Interviewer: The starting design is a nanobody against an Actinomycetes protein of the polyketide cyclase / dehydrase and lipid transport family.

Target: MPQVDVVDETFVVAPPGAVAAVFADPAAWRGFWPDLRPKVYADRGDEGMRWTVTGALTGTMEVWLEPVLDGTLLHYFLRADLPGSPSPRRLHREKTRRQLAAKALAFRLKTILEDGRAPGCAP

Starting design: QVQLVESGGGLVQSGDSLRLSCTASGRTLIGLVLGWYRQAPGKRRELVADINALGITNYADSVKGRFTISRDNTKDTVYLQMNSLKPEDTAVYYCNARDGSKGEEYWGKGTQVTVSS

The predicted pose of the binder on its target:
Amino acid sequence: MPQVDVVDETFVVAPPGAVAAVFADPAAWRGFWPDLRPKVYADRGDEGMRWTVTGALTGTMEVWLEPVLDGTLLHYFLRADLPGSPSPRRLHREKTRRQLAAKALAFRLKTILEDGRAPGCAP
Amino acid sequence: QVQLVESGGGLVQSGDSLRLSCTASGRTLIGLVLGWYRQAPGKRRELVADINALGITNYADSVKGRFTISRDNTKDTVYLQMNSLKPEDTAVYYCNARDGSKGEEYWGKGTQVTVSS
Repeated sequence: MPQVDVVDETFVVAPPGAVAAVFADPAAWRGFWPDLRPKVYADRGDEGMRWTVTGALTGTMEVWLEPVLDGTLLHYFLRADLPGSPSPRRLHREKTRRQLAAKALAFRLKTILEDGRAPGCAP
Repeated sequence: QVQLVESGGGLVQSGDSLRLSCTASGRTLIGLVLGWYRQAPGKRRELVADINALGITNYADSVKGRFTISRDNTKDTVYLQMNSLKPEDTAVYYCNARDGSKGEEYWGKGTQVTVSS
């Protein structure tokens, strides 16, 4: 089982294609995960993307984009390990940090992609 | 049918400023990487500047400090503010939009910018 196992689910009022386009841009990865080195192993287009990750953590990361109503339910998954033999306290801090970062990322996307859009607008 | 339409080109003198605009129809630009390219006669098309969905920008070395790219997602428009223009900036300027998730790329027809000395 991965030491760090983070799941976040956030609704974004934007079509899956707009969300997918952001995650297809490597410059955005550096903005979201500055201490990770993601490498795509599955590009699923409008359905999302799967990466292996190295750097501060080693493991896998995924977004799954579920079309829901007039938007997208963004599912984020991080399943990774810290290097070496981290203490339980170090693990707890890392899990908490990554959970908060996942939520912050989702809200940043909401801000960027929902800017100027009214609720219920067609994509 | 996605269309990108540039405007704001023209003939100006060295040291002048111009602002190029590019507006999309048939598709929203939200989430896409937007850019400006230019092509002078006898040269290959080169990147001038691009901007991603997060607002992260890149500029060619030859235009840094003089040109500024920006976007307005509510208007499906990307801009290029060109200050301190030089004769070597003379080119056709093309608007570009990229969707890396679908491997799609869209180009405008271009707008001529001519800078006289």

How does it sit?

Designer: All structures and outcomes here are computed predictions, untested by experiment. Numbering is sequential along each chain, with no antibody scheme.

The nanobody covers a patch of target helices and loops. In CDR1, I30 rests against target L113, and V33 against target D25. In CDR2, N52 hydrogen-bonds to that same aspartate, while L54 lies among target A28, F32, R108 and I112. In CDR3, S101 meets target A20, and K102 forms a salt bridge with target D46. Framework T74 touches target G116.

Interviewer: The first round changes the nanobody by N52->S/D99->Y/S101->W. What happens?

Designer: N52 bonds to target D25, D99 in CDR3 grazes target A21, and S101 meets target A20. Predicted affinity falls sharply, and no reliable binding pose emerges. A shortened hydrogen-bonding side chain or the two bulky rings could be responsible.

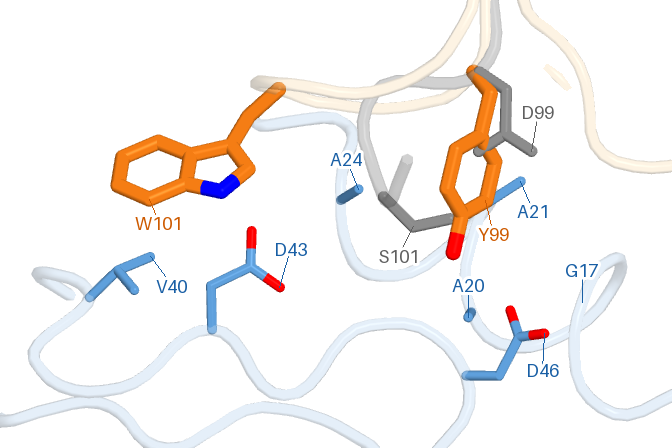
S101->W and D99->Y, overlaid on the earlier pose near target A20, A21 and D46, with old side chains gray, new ones orange and target residues blue. Dashes in these pictures mark polar contacts in a single prediction; the text goes by what most predictions agree on, which may be fewer bonds.

Interviewer: What about L29->F/S101->K/K102->S?

Designer: L29 in CDR1 has no steady contact, S101 lies against target A20, and K102 pairs with target D46. The variant is far inferior by the score and cannot be placed with confidence. Serine cannot keep a salt bridge, and moving the lysine one position earlier may not replace it.

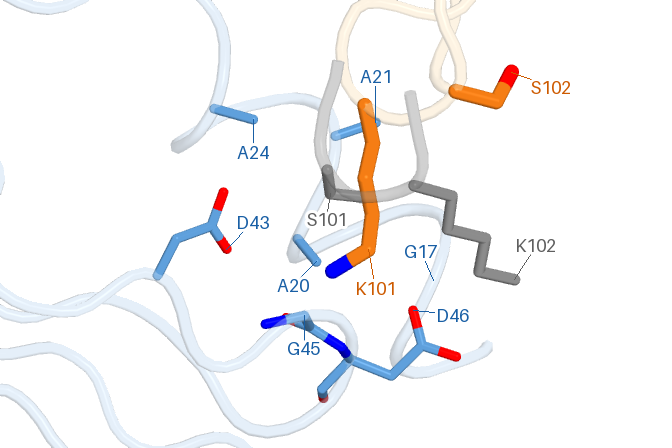
S101->K and K102->S near target A20, G45 and D46.

Interviewer: And S101->L alone?

Designer: That replaces the small hydroxyl side chain beside target A20. The modelled interface deteriorates badly, leaving no dependable pose. With target D46 nearby, this spot may suit a compact polar group better than a greasy one.

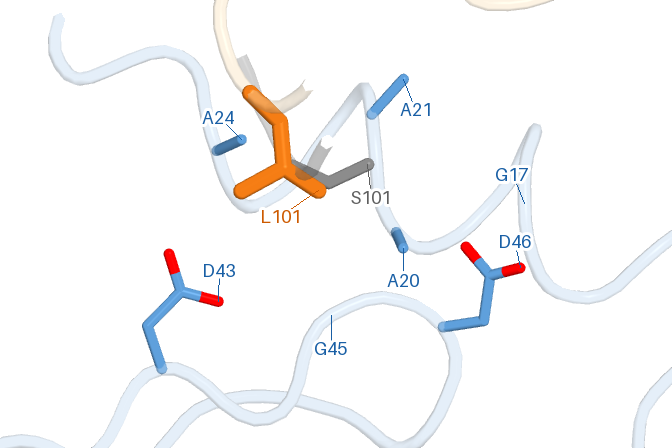
S101->L beside target A20, A21 and D46.

Interviewer: How does I30->Y/N52->T/D99->T fare?

Designer: I30 leans on target L113, N52 bonds to target D25, and D99 skims target A21. There is a large fall in predicted affinity, with no trustworthy pose. Disturbing the N52 hydrogen bond is a plausible cause, but the three changes cannot be separated.

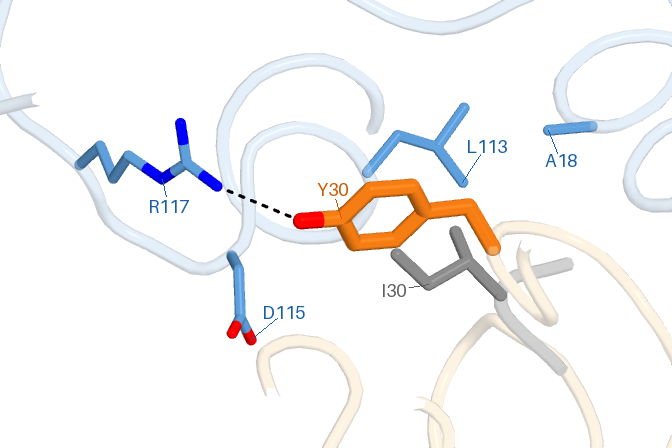
I30->Y near target A18, L113 and D115.

Interviewer: What does L54->Y do?

Designer: L54 nestles among target A28, F32, R108 and I112. By the score, tyrosine is far inferior, and the binding position becomes uncertain. I suspect its long ring and hydroxyl fit poorly into this mostly nonpolar hollow.

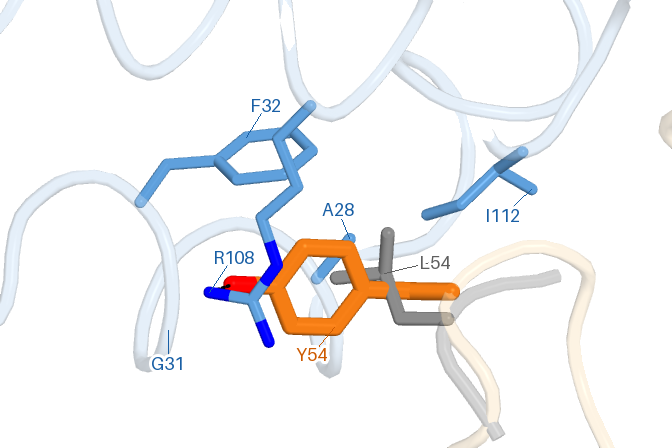
L54->Y among target A28, F32, R108 and I112.

Interviewer: Next is G100->V.

Designer: This CDR3 glycine only brushes target A24. Predicted affinity falls, and there is no convincing pose. Valine branches right beside the backbone, which might be awkward for the loop in this design.

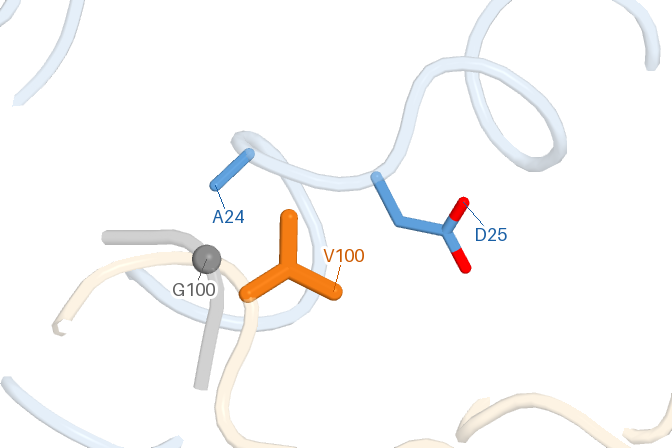
G100->V beside target A24 and D25.

Interviewer: What comes of I30->A/D99->N/S101->R?

Designer: I30 touches target L113, D99 is at the edge of target A21, and S101 meets target A20. The modelled interface deteriorates, and the nanobody has no settled placement. Arginine may be too long for position 101, though either accompanying change could contribute.

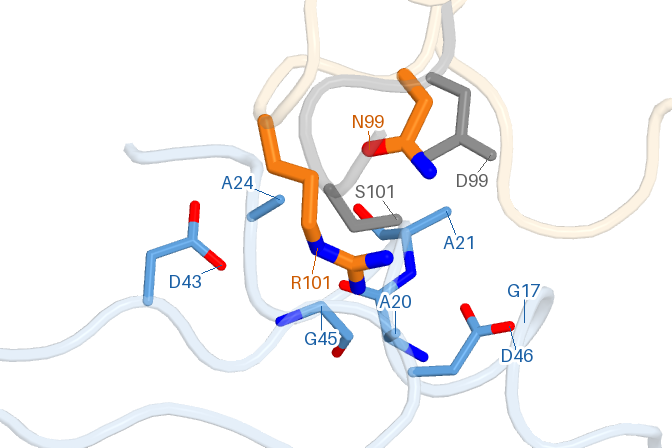
S101->R and D99->N, overlaid on the earlier pose near target A20, A21 and D46.

Interviewer: And S101->G?

Designer: This removes the side chain that meets target A20. The result is inferior by the score, again without a reliable pose. Glycine probably gives up a useful contact and may loosen CDR3, so avoiding bulk does not seem sufficient here.

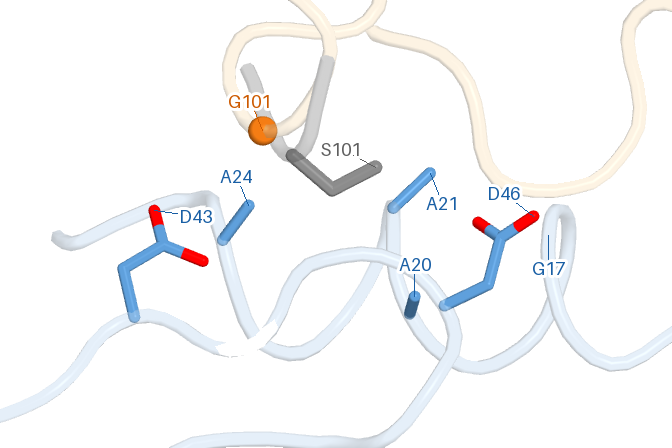
S101->G near target A20, A21 and D46.

Interviewer: How about G31->A/L32->I/N52->V?

Designer: In CDR1, G31 lightly touches target A18, A21, V22 and L113, and L32 grazes target A21. N52 supplies the bond to target D25. Predicted affinity falls steeply, with no clear pose. Valine's side chain cannot hydrogen-bond, which makes it a suspect, although this round does not isolate it.

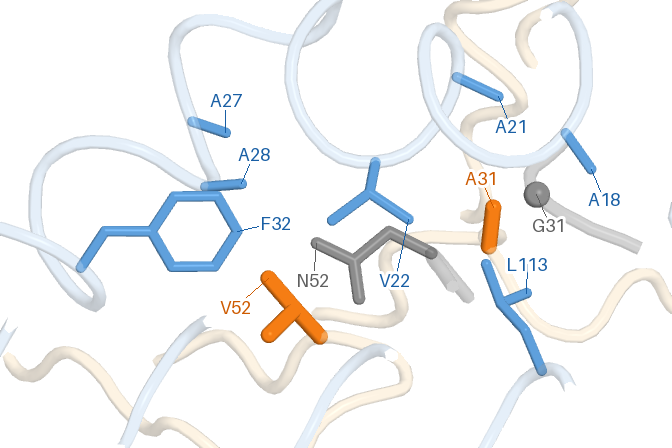
G31->A and N52->V with target A18, A21, V22 and A28.

Interviewer: What happens with A53->L?

Designer: A53 in CDR2 just reaches target V22 and I112. The modelled interface deteriorates severely, and no dependable pose remains. A light contact need not mean spare room, and leucine may push the surfaces apart. The starting design is still the current lead.

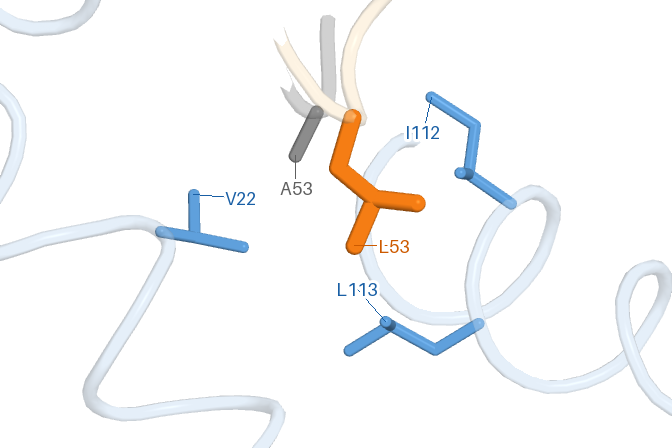
A53->L facing target V22, I112 and L113.

Interviewer: And G31->A by itself?

Designer: The glycine makes only glancing contact with target A18, A21, V22 and L113. Predicted affinity rises sharply, and this becomes the current lead. A31 settles against target A18, although L54 loses its contact with target I112. The added methyl probably fills a small nonpolar gap and may steady the loop. That suggests the earlier loss involving this change came from its companions.

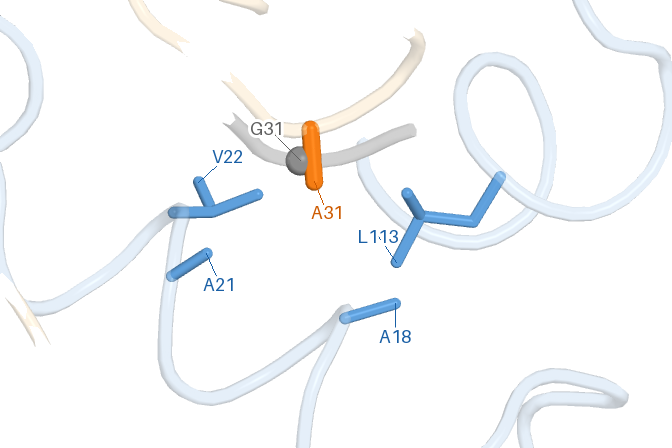
G31->A among target A18, A21, V22 and L113.

Interviewer: With A31 in place, what does G100->L do?

Designer: G100 scarcely reaches target A24. The modelled interface improves, so leucine is carried forward with A31. L100 lies against target A24 and D25. Elsewhere, L54 regains target I112 and S101 picks up target A21, while V33 eases away from target D25.

Leucine branches farther from the backbone than valine and may cover this surface with less strain. Valine was tried without A31, though, so the comparison is imperfect.

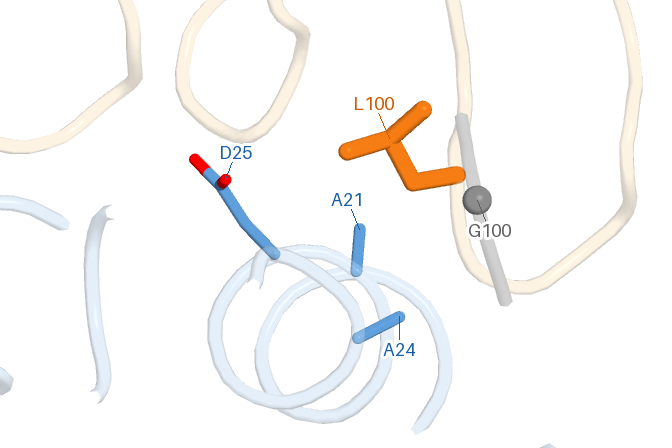
G100->L beside target A21, A24 and D25.

Interviewer: What about L54->V/S101->N/K102->R?

Designer: L54 contacts target A28, F32, R108 and I112, S101 meets target A20 and A21, and K102 pairs with target D46. The variant is superior by the score, and all three changes enter the current lead.

V54 keeps the nonpolar contacts but drops target R108. N101 touches target A20, A21 and G45 and hydrogen-bonds to target D46, while R102 preserves the salt bridge. Giving that aspartate an amide partner beside a positive charge could explain the gain, but no single change can take the credit.

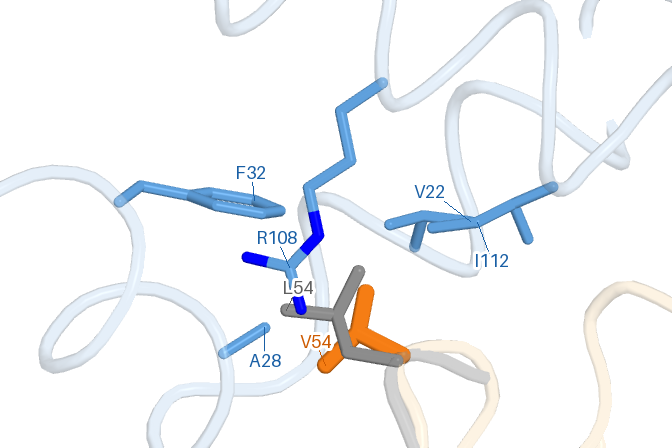
L54->V among target A28, F32, R108 and I112.

Interviewer: How does I56->L compare?

Designer: I56 in CDR2 skims target A27 and A28. Predicted affinity stays about level, so the current lead stands. L56 makes fuller contact with target A27, and framework T74 touches target G116 again. Those added contacts bring no evident benefit.

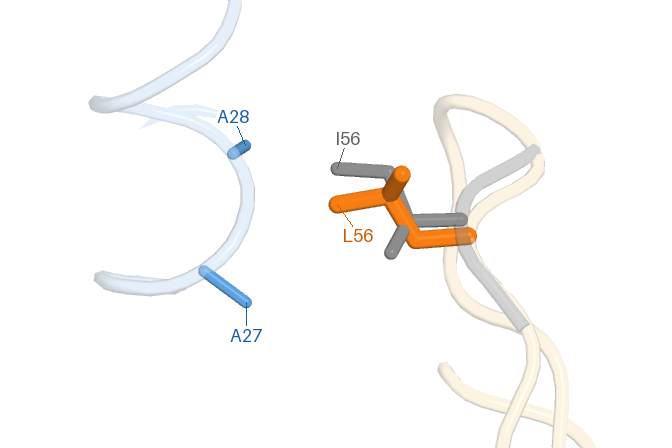
I56->L beside target A27 and A28.

Interviewer: And N52->I?

Designer: N52 still hydrogen-bonds to target D25. The modelled interface deteriorates drastically, with no credible pose. Isoleucine is similar in size but has no amide, so it probably leaves the aspartate facing hydrocarbon instead of a hydrogen-bond donor. This isolated change agrees with the losses in every combination that replaces N52.

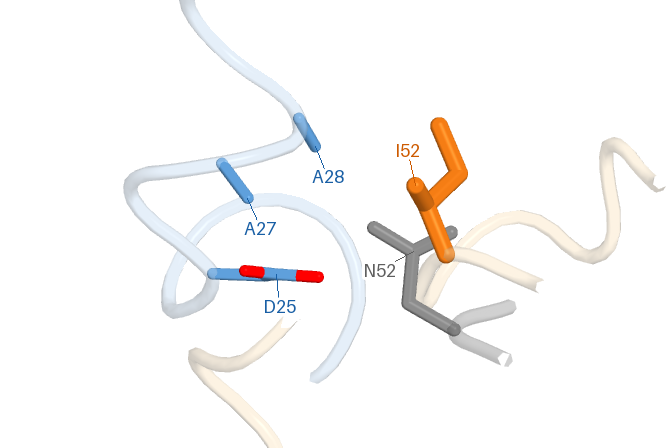
N52->I near target D25, A27 and A28.

Interviewer: What does I30->D do?

Designer: I30 rests on target L113. The two designs are about equal by the score, and isoleucine stays. D30 still touches that leucine. The position may be exposed enough for a charged tip to remain in water while the base of the side chain makes contact.

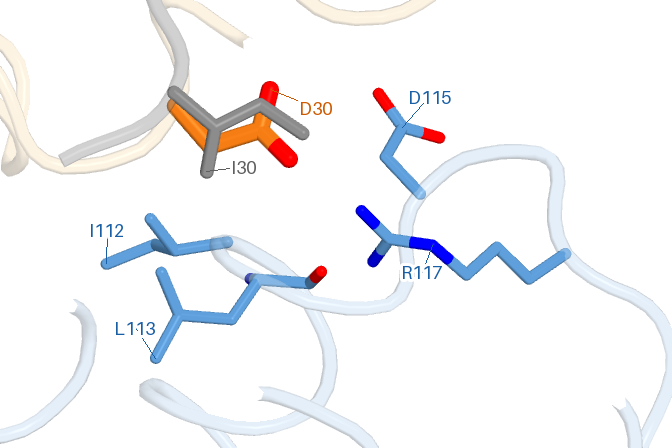
I30->D near target L113, D115 and R117.

Interviewer: How about I30->R/V33->G/L100->F?

Designer: I30 meets target L113, V33 now only grazes target D25, and L100 covers target A24 and D25. Predicted affinity hardly moves, and none of these changes is kept.

R30 hydrogen-bonds to the backbone of target I112 and touches target L113 and D115. G33 has no steady contact, and F100 keeps the leucine's partners. Gains and losses may cancel, or each change may simply be tolerated.

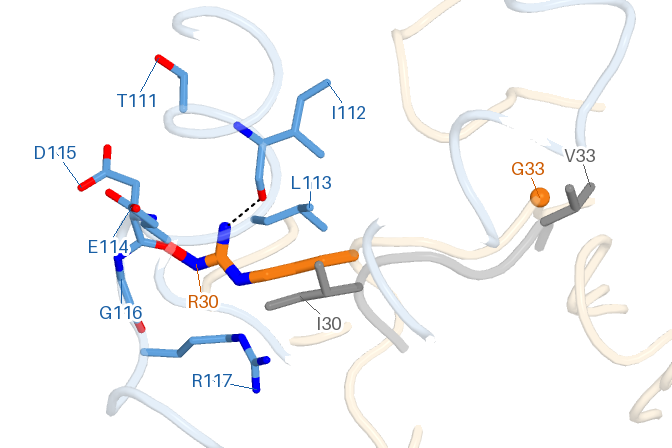
I30->R and V33->G with target I112, L113 and D115.

Interviewer: And A31->V?

Designer: A31 sits against target A18. Valine is inferior by the score, so alanine remains. V31 reaches both target A18 and A21, so lost contact does not explain the result. The gap may hold a methyl comfortably but a branched group only with strain.

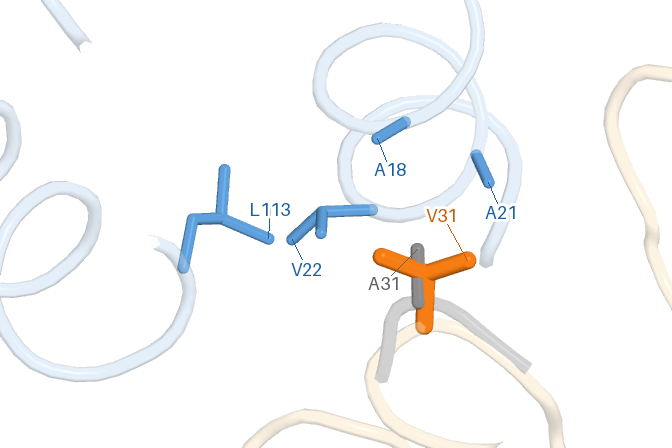
A31->V among target A18, A21, V22 and L113.

Interviewer: Which design comes out best overall?

Designer: The one carrying G31->A/L54->V/G100->L/S101->N/K102->R. It is far superior to the start by the score, and its interface is predicted with confidence.

Final design: QVQLVESGGGLVQSGDSLRLSCTASGRTLIALVLGWYRQAPGKRRELVADINAVGITNYADSVKGRFTISRDNTKDTVYLQMNSLKPEDTAVYYCNARDLNRGEEYWGKGTQVTVSS

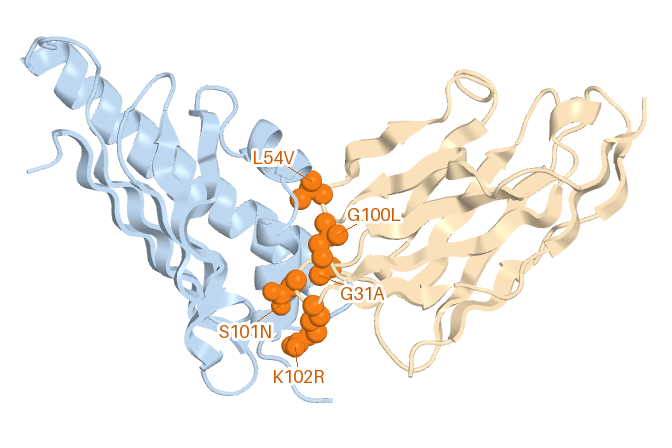
The whole final complex, with the target pale blue, the binder pale orange and side chains that differ from the start as orange spheres.

Interviewer: So what does this target want from a binder?

Designer: The predictions favor closely fitted nonpolar side chains over its alanine-rich surface, with polar partners for its aspartates. Alanine at binder position 31, against target A18, gives the clearest single gain and beats both glycine and valine. Leucine at 100 covers target A24 and D25, and valine or leucine at 54 suits the hollow formed by target A28, F32 and I112.

For the polar contacts, they favor asparagine at 52 to bond with target D25. Target D46 is best served by asparagine at 101 beside a positive residue at 102, though the evidence comes from a combined change. Position 30 touches target L113 but tolerates quite different chemistry.

On the binder, the predictions argue against replacing N52, putting leucine at 53 or tyrosine at 54, and using glycine or a bulky side chain at 101. Valine at 100 also fares poorly in the starting design. Extra contacts alone do not ensure higher predicted affinity here: each side chain seems to need the size and polarity that match its spot.